User: How does this starting nanobody sit on its target, ribonuclease HII from Actinomycetota?

Target: MAPRVTPTLDVEQACWDSGESIICGLDEVGRGAWAGPATMAAVVPGRTFIEGVRDSKQLSPAARIRALESVKGWAVAIGIGHASPQECDELGMTAALRVAGLRALAEVEAQGFIPDRILLDGSHDFLRLGSRVTTIVKGDTTSLSIAAASVVAKVTRDAIMTAEAENFPPYGFEGNKGYAAPVHQMALAGYGPTTIHRRSWSFMDDIPWRDLLPPPGRLL

Nanobody: QVQLQESGGGLVQPGGSLRLSCTASESISKFYSMGWYRQISGKERELVARIFIVIDFEDYSDSVKGRFTITRDNTKNTVYLQMNSLKRGDTAVYYCNAKKLGFFPNDEIWGQGTQVTVSS

The two are predicted to dock like this:
């Protein structure tokens, strides 16, 4: 069992101590999904520690909702951005995440907060916003603002996919959230991809509908 | 197709108050977000206040924080904007905006706009 690592404000505090006043944590959900958006959330943290917020993948659904309530009362600003399945196909995943991230940041900026420092989960700066981006490997386990962003992104994207299950009942989106699962694979084989499926994944070449559907986008 | 009906605009003195209403033609519990944008003459449309219904979170532009309050009534499918301490710079056409929870990008819906005029 991996040790429980509770994210802190240590990285954020170092930024504040250096004179950077607006710090923003970013994280994504949906990168590997077969259907639905890629979602980015941006969180400008409060100055105090809050409990119960950690990487969204380490929280039960009930604990995730409680964490979201804590984040809403604590965060200075929250922004959310999406890239559509079509954008993922047309741009490729790295560029689609950049678009979603810039959309999330634009919502923070519309609230009056221009980030001095952006803390981005992972090792790759796909935002291309220069020196104000700091990437943090497994940042959702160390940075409280990144962990908060993971919770916001996860709850938001899960709600979207649950709503899409009403539009596309055979695919099991209420449970699988557009990711690979046996019921999802069976529905693709039986009914083909929907308008919210990402058509550029290579497995789409192996489903029985491939010759009857428009070719996928070329950018992956 | 979802329609948004706005009401409550008008003429008010500086320092006064108005309450805008926006009623959707279907349940707002299935919406991603609902809120208000405004277009000041000669400027681009800008966010005023929005509820992310999906996560029950409100955001406000900096220019209206502390003066405007957005609320909702799910039983009436209505969102309200209480505008207090109005300034001449708040004069604009106010547009209700909604996005349905199912999505992207064609799910955005706009009202027809209501004029708010702050003048002596």
């Amino acid at each position: 069992m991996a040790p429980r690592v509770t994210p802190t404000l240590d990285v954020e505090q170092a930024c504040w101590d250096s004179g950077e006043s607006i710090i923003c944590g970013l994280d994504e959900v949906g990168r590997g999904a077969w259907a639905g958006p890629a979602t980015m959330a941006a969180v400008v943290p409060g100055r105090t520690f809050i409990e119960g917020v950690r990487d969204s993948k380490q929280l039960s659904p009930a604990a995730r909702i409680r964490a979201l309530e804590s984040v809403k009362g604590w965060a200075v600003a929250i922004g959310i951005g999406h890239a559509s399945p079509q954008e993922c196909d047309e741009l490729g995943m790295t560029a689609a995440l950049r678009v979603a991230g810039l959309r999330a940041l634009a919502e923070v900026e519309a609230q009056g907060f221009i980030p001095d420092r952006i803390l981005l989960d992972g090792s790759h700066d796909f935002l291309r916003l220069g020196s104000r981006v700091t990437t943090i490997v497994k940042g959702d386990t160390t940075s409280l603002s990144i962990a908060a962003a993971s919770v916001v992104a996860k709850v938001t994207r899960d709600a979207i996919m649950t709503a899409e299950a009403e539009n596309f009942p055979p695919y099991g989106f209420e449970g699988n959230k557009g990711y690979a699962a046996p019921v999802h694979q069976m529905a693709l084989a039986g009914y083909g991809p929907t308008t919210i499926h990402r058509r550029s994944w290579s497995f789409m070449d192996d489903i029985p509908w491939r010759d009857l559907l428009p070719p996928p986008g070329r950018l992956l | 197709q979802v329609q948004l009906q706005e009401s409550g605009g008008g003429l008010v003195q500086p320092g006064g108050s108005l309450r805008l209403s926006c009623t959707a033609s279907e349940s707002i519990s299935k919406f991603y977000s609902m809120g208000w944008y405004r277009q000041i003459s000669g400027k681009e449309r800008e966010l005023v206040a929005r509820i992310f219904i999906v996560i029950d979170f409100e955001d406000y532009s900096d220019s209206v924080k502390g003066r405007f309050t957005i609320t909702r009534d799910n039983t009436k499918n209505t969102v309200y904007l209480q505008m207090n301490s109005l300034k001449r710079g708040d004069t604009a056409v106010y547009y209700c905006n909604a996005k349905k929870l199912g999505f992207f990008p064609n799910d955005e819906i706009w009202g027809q706009g209501t004029q708010v005029t702050v003048s002596s």

Expert: The structures and outcomes here are all computed, with designs judged at their interface, and none is measured. Numbering is sequential along each chain, not by an antibody scheme.

In the binder's CDR1, K30 pairs with target E166, and Y32 hydrogen-bonds to target H82. In CDR2, R50 pairs with target E107, while residues 54 to 57 lie against target L68, K72, I78 and T156. CDR3 lays L101, F103 and F104 across the target's surface around H82, P85 and I160.

User: What happens with D56Y, L101K and G102N together?

Expert: The predicted loss is large. In the starting binder, D56 makes a backbone hydrogen bond to target K72, L101 rests on target A159, I160 and A163, and G102 grazes target E164. The variant cannot be placed reliably. Lysine may suit that nonpolar patch poorly, but the three effects cannot be separated.

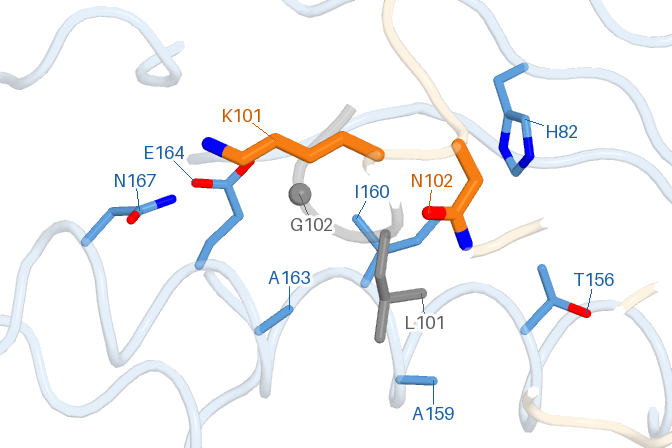
L101K and G102N overlaid on the earlier pose near target A159, I160, A163 and E164, with old side chains gray, new ones orange and target residues blue. Each close-up shows one of several predicted models, with close polar atoms joined by dashes; the text follows the consensus of the predictions, so the two can differ.

User: What about Y32F in CDR1?

Expert: It is predicted to be neutral, so the start remains the current lead. Phenylalanine gives up target H82, keeps T156 and reaches I80. Elsewhere, binder K30 loses its salt bridge while K99 forms one with target E107. The hydroxyl seems dispensable, perhaps because other contacts compensate.

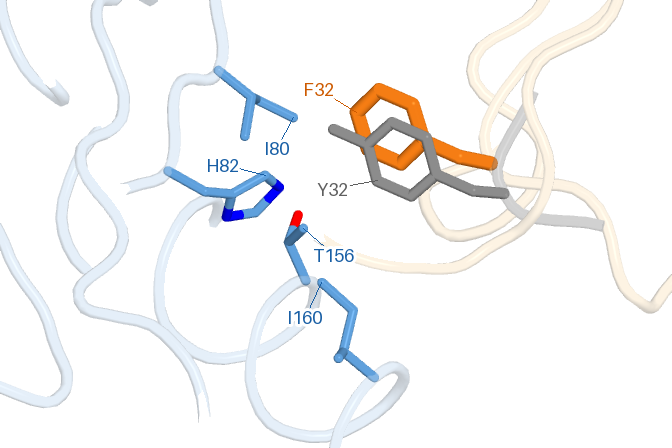
Y32F beside target I80, H82 and T156.

User: And R50Y in CDR2?

Expert: This ranks worse. Arginine forms a salt bridge with target E107, whereas tyrosine finds no lasting partner, and binder K30 loses its bridge too. A positive charge probably suits this acidic spot on the helix.

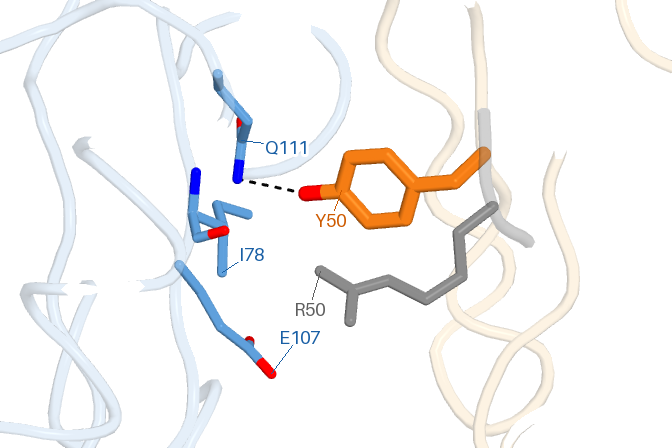
R50Y with target I78, E107 and Q111.

User: How does V54A fare?

Expert: It is expected to reduce affinity sharply. The CDR2 valine sits against target T156, and with alanine no dependable binding arrangement emerges. Valine's branched side chain may fill space that helps seat the loop.

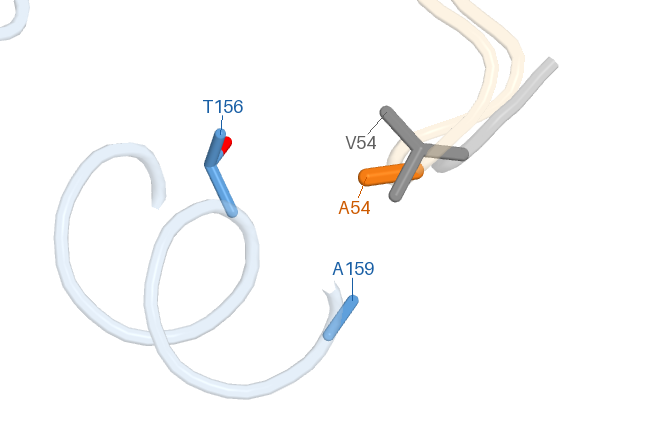
V54A near target T156 and A159.

User: What does F52G do in the same loop?

Expert: It ranks far worse. Phenylalanine only brushes target E107, yet the glycine variant has no convincing placement. That slight contact does not explain the result; removing the side chain and freeing the backbone may unsettle CDR2.

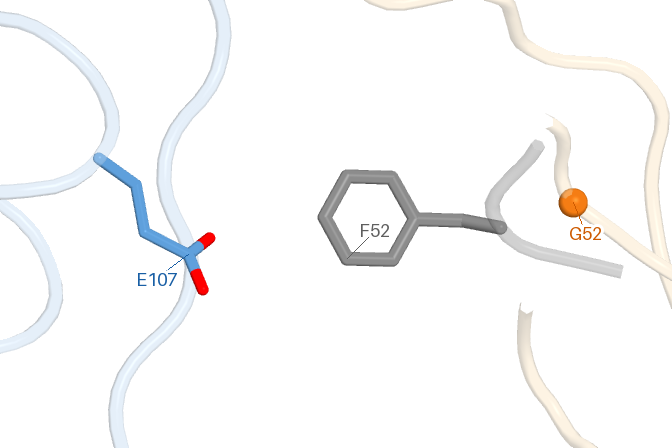
F52G overlaid on the earlier pose beside target E107.

User: And E58D?

Expert: This is a predicted gain, and it becomes the current lead. Neither acid at this CDR2 position touches the target consistently. Elsewhere, binder D62 now meets target G112, and binder K65 hydrogen-bonds to the backbone of target Q111, so the shorter side chain may act indirectly.

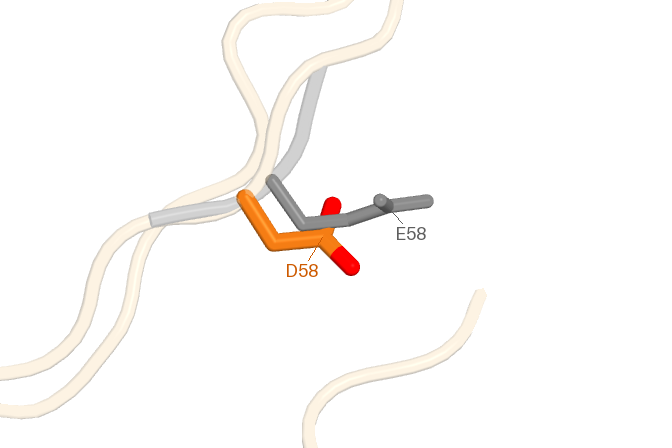
E58D, with no target residue close enough to draw.

User: With D58 in place, what about F57V?

Expert: It is predicted to be strongly deleterious. The CDR2 ring lies against target K72 and I78, and with valine the binder's position becomes uncertain. Valine is nonpolar too, but probably too short to cover that surface.

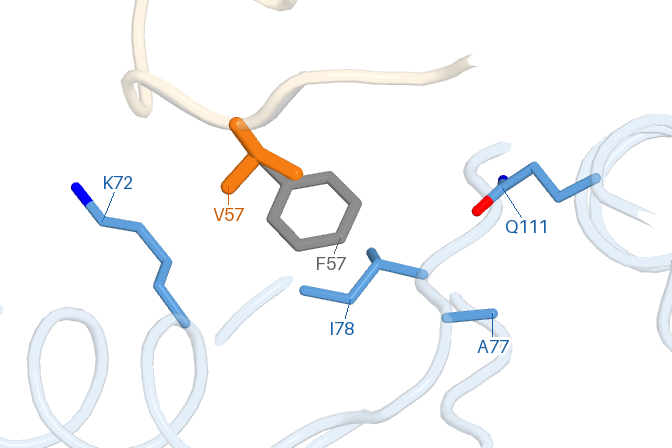
F57V overlaid on the earlier pose near target K72 and I78.

User: And F57Y?

Expert: This ranks better and joins D58 in the current lead. Tyrosine keeps the packing against target K72 and I78 and adds a hydrogen bond to the I78 backbone. Its hydroxyl plausibly satisfies an exposed polar group on that strand. Binder L47, in the framework, also reaches target A110, while binder K65 loses its hydrogen bond.

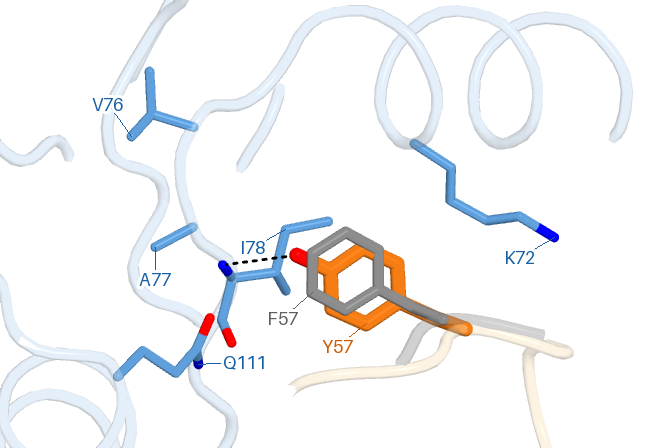
F57Y with target K72, A77 and I78.

User: What comes of a round combining S33N, Y57F and L101I?

Expert: A large predicted loss. Binder position 33, in CDR1, has no stable contact either way. Y57F removes the bond to the target's I78 backbone, and L101I trades target I160 and A163 for E164. The missing hydroxyl probably contributes, given the previous round, but may not explain the whole drop.

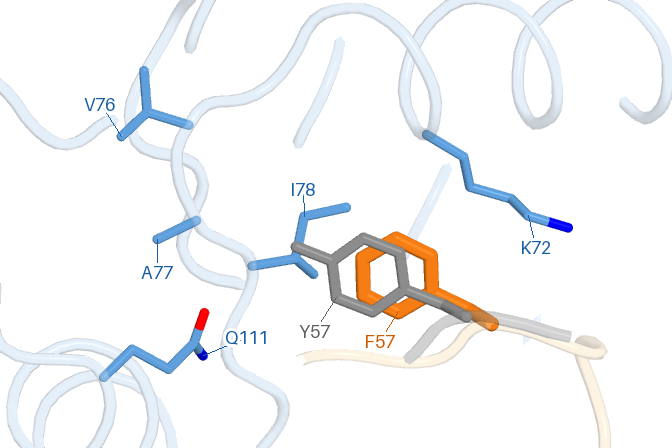
Y57F beside target K72 and I78.

User: How about Y32M?

Expert: It ranks worse than the current lead. Methionine still touches target H82 and I160 but loses the hydrogen bond to H82. Since phenylalanine also lacks that bond and is neutral in the starting design, the flat, rigid ring may be what matters.

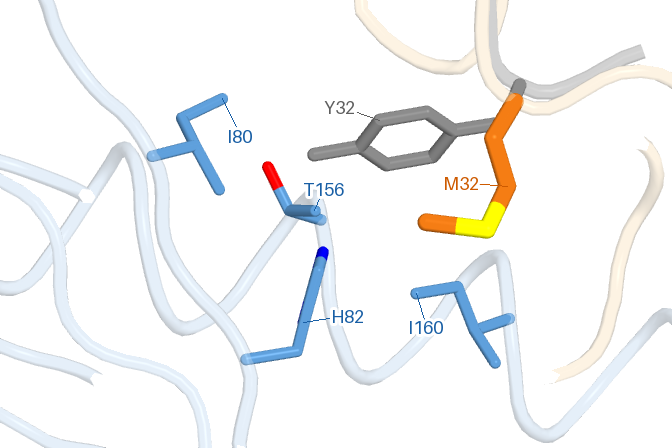
Y32M near target H82 and I160.

User: What does Y57R do?

Expert: Affinity is expected to fall steeply. Tyrosine's packing and backbone bond at target I78 give way to a complex that cannot be modelled with confidence. Arginine lacks the ring and may also be repelled by target K72.

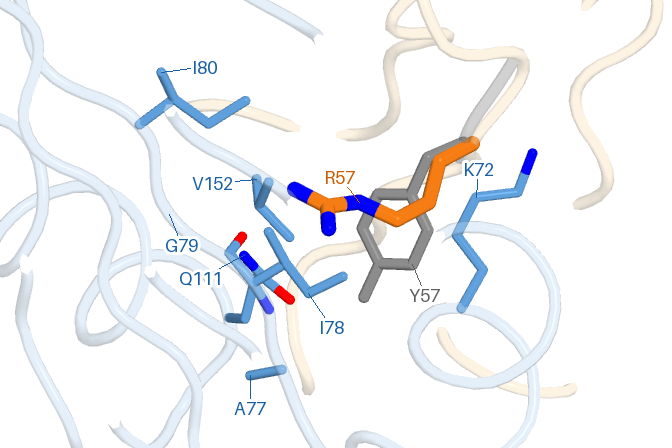
Y57R overlaid on the earlier pose near target K72, I78 and I80.

User: And V54I, L101A and F103V together?

Expert: They rank far worse. Binder I54 contacts target A159 and I160, where valine only skims T156 and A159. In CDR3, however, A101 loses target I160 and scarcely reaches A163, while V103 keeps target P37 but loses H82 and S84. Shrinking both CDR3 side chains is a plausible cause, though no change is isolated.

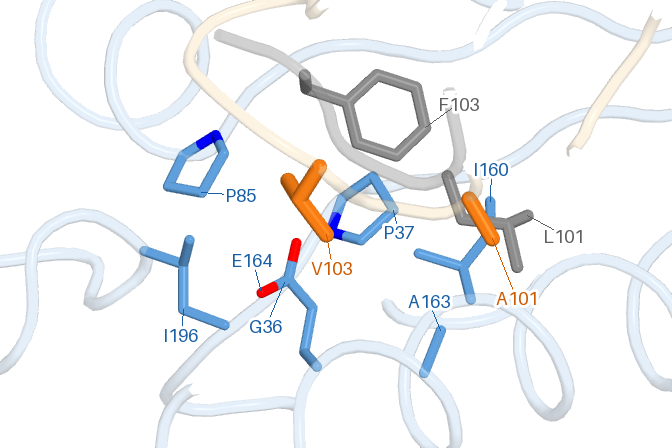
F103V and L101A with target P37, I160 and A163.

User: What about Y57Q?

Expert: This is predicted to be strongly deleterious. Without the tyrosine against target K72 and I78, no trustworthy placement appears. Glutamine is uncharged and can hydrogen-bond, so taken with valine and arginine it suggests that this site needs an aromatic ring.

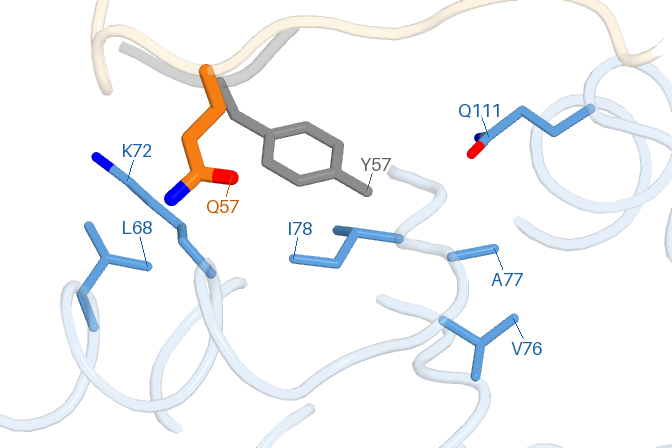
Y57Q overlaid on the earlier pose beside target K72 and I78.

User: How does F103Y fare in CDR3?

Expert: It is expected to enhance affinity and is carried forward. Tyrosine retains target P37, H82 and S84, adds P85, I160 and E164, and hydrogen-bonds to E164. A hydroxyl is a good donor for that carboxylate. These additions apparently outweigh binder L47 leaving target A110 and binder L101 leaving target I160 and A163.

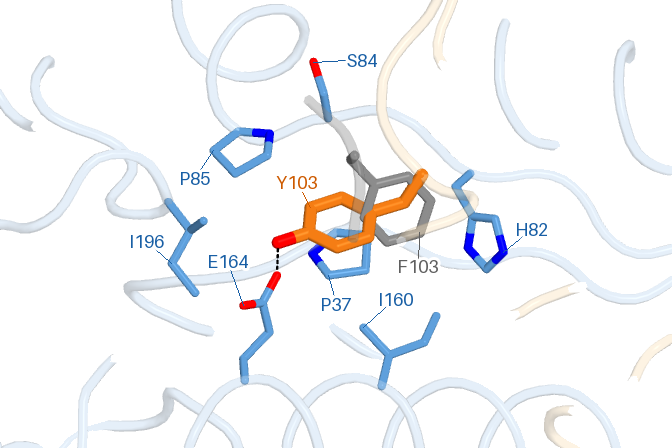
F103Y among target P37, H82, S84, P85, I160 and E164.

User: And D59F in CDR2?

Expert: That gives a predicted loss. Phenylalanine still leans on target Q111 but cannot make aspartate's hydrogen bond. Binder F52 and V54 gain packing, yet K30 loses its salt bridge and Y32 its bond to target H82. The bulky ring may shift the binder at the expense of CDR1.

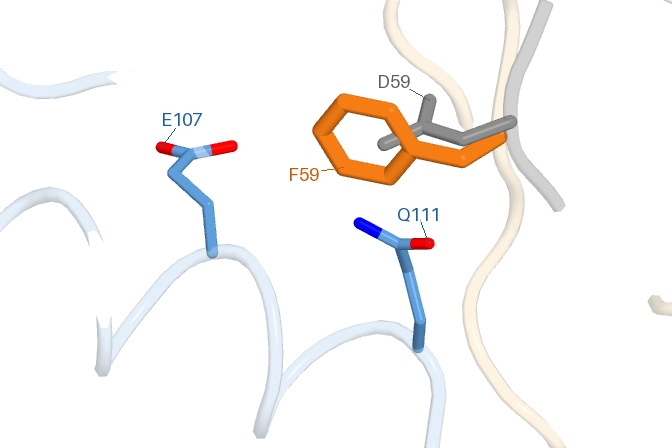
D59F beside target E107 and Q111.

User: What happens with V54T, I55Y and D56W?

Expert: The combination ranks far worse. In the current lead, V54 lightly touches target T156 and A159, I55 nestles against target L68 and T156, and both I55 and D56 make backbone hydrogen bonds to target K72. The variant has no reliable pose. Two large rings might crowd this stretch, but no single change can be blamed.

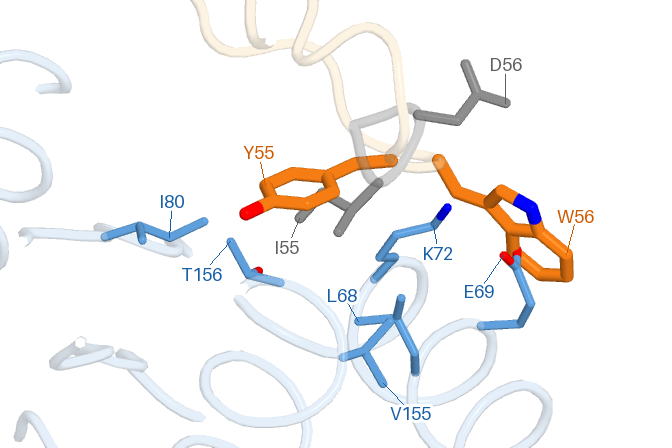
I55Y and D56W overlaid on the earlier pose near target L68, K72 and T156.

User: And F52I, K99R and L101T?

Expert: Together they are predicted to be beneficial, and all are kept. Binder position 52 goes from packing against target E107 to grazing it and I80. In CDR3, position 99 has no steady partner before or after, and position 101 goes from resting on target E164 to brushing it and I160. Binder I55 gains target V155, while binder D59 comes near the like charge of target E107. These contacts do not readily explain the gain, and no change earns separate credit.

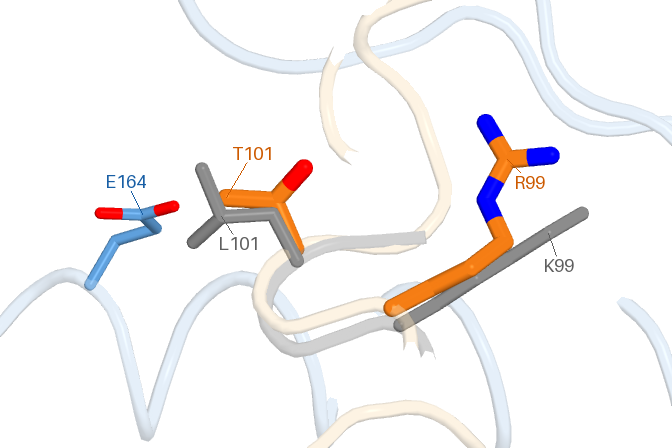
L101T and K99R with target E164.

User: Which design is best overall?

Expert: The one carrying F52I, F57Y, E58D, K99R, L101T and F103Y. It ranks far better than the start, and its interface is predicted with confidence.

Final design: QVQLQESGGGLVQPGGSLRLSCTASESISKFYSMGWYRQISGKERELVARIIIVIDYDDYSDSVKGRFTITRDNTKNTVYLQMNSLKRGDTAVYYCNARKTGYFPNDEIWGQGTQVTVSS

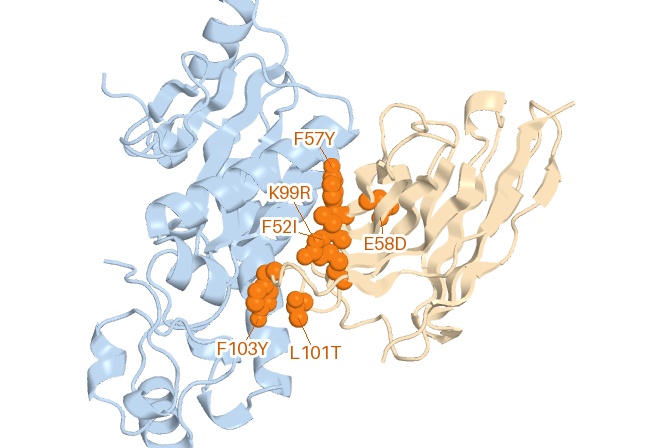
The whole final complex, with the target pale blue, the binder pale orange and side chains that differ from the start as orange spheres.

User: What does this target want from a binder?

Expert: The predictions favor tyrosine at binder positions 57 and 103, where each combines ring packing with a hydrogen bond, to the target's I78 backbone and E164 respectively. They also favor an aromatic ring at 32 and arginine at 50, facing target E107. The best design retains K30 opposite target E166, a nonpolar I55 against target L68, V155 and T156, backbone bonds from 55 and 56 to target K72, and F104 on target S84 and I196. Aspartate is preferred to glutamate at 58, apparently indirectly.

They argue against nonaromatic residues at binder position 57, glycine at 52, alanine at 54 and phenylalanine at 59. Large rings at 55 and 56 and a small side chain at 103 also look unfavorable, though that evidence comes only from combined changes.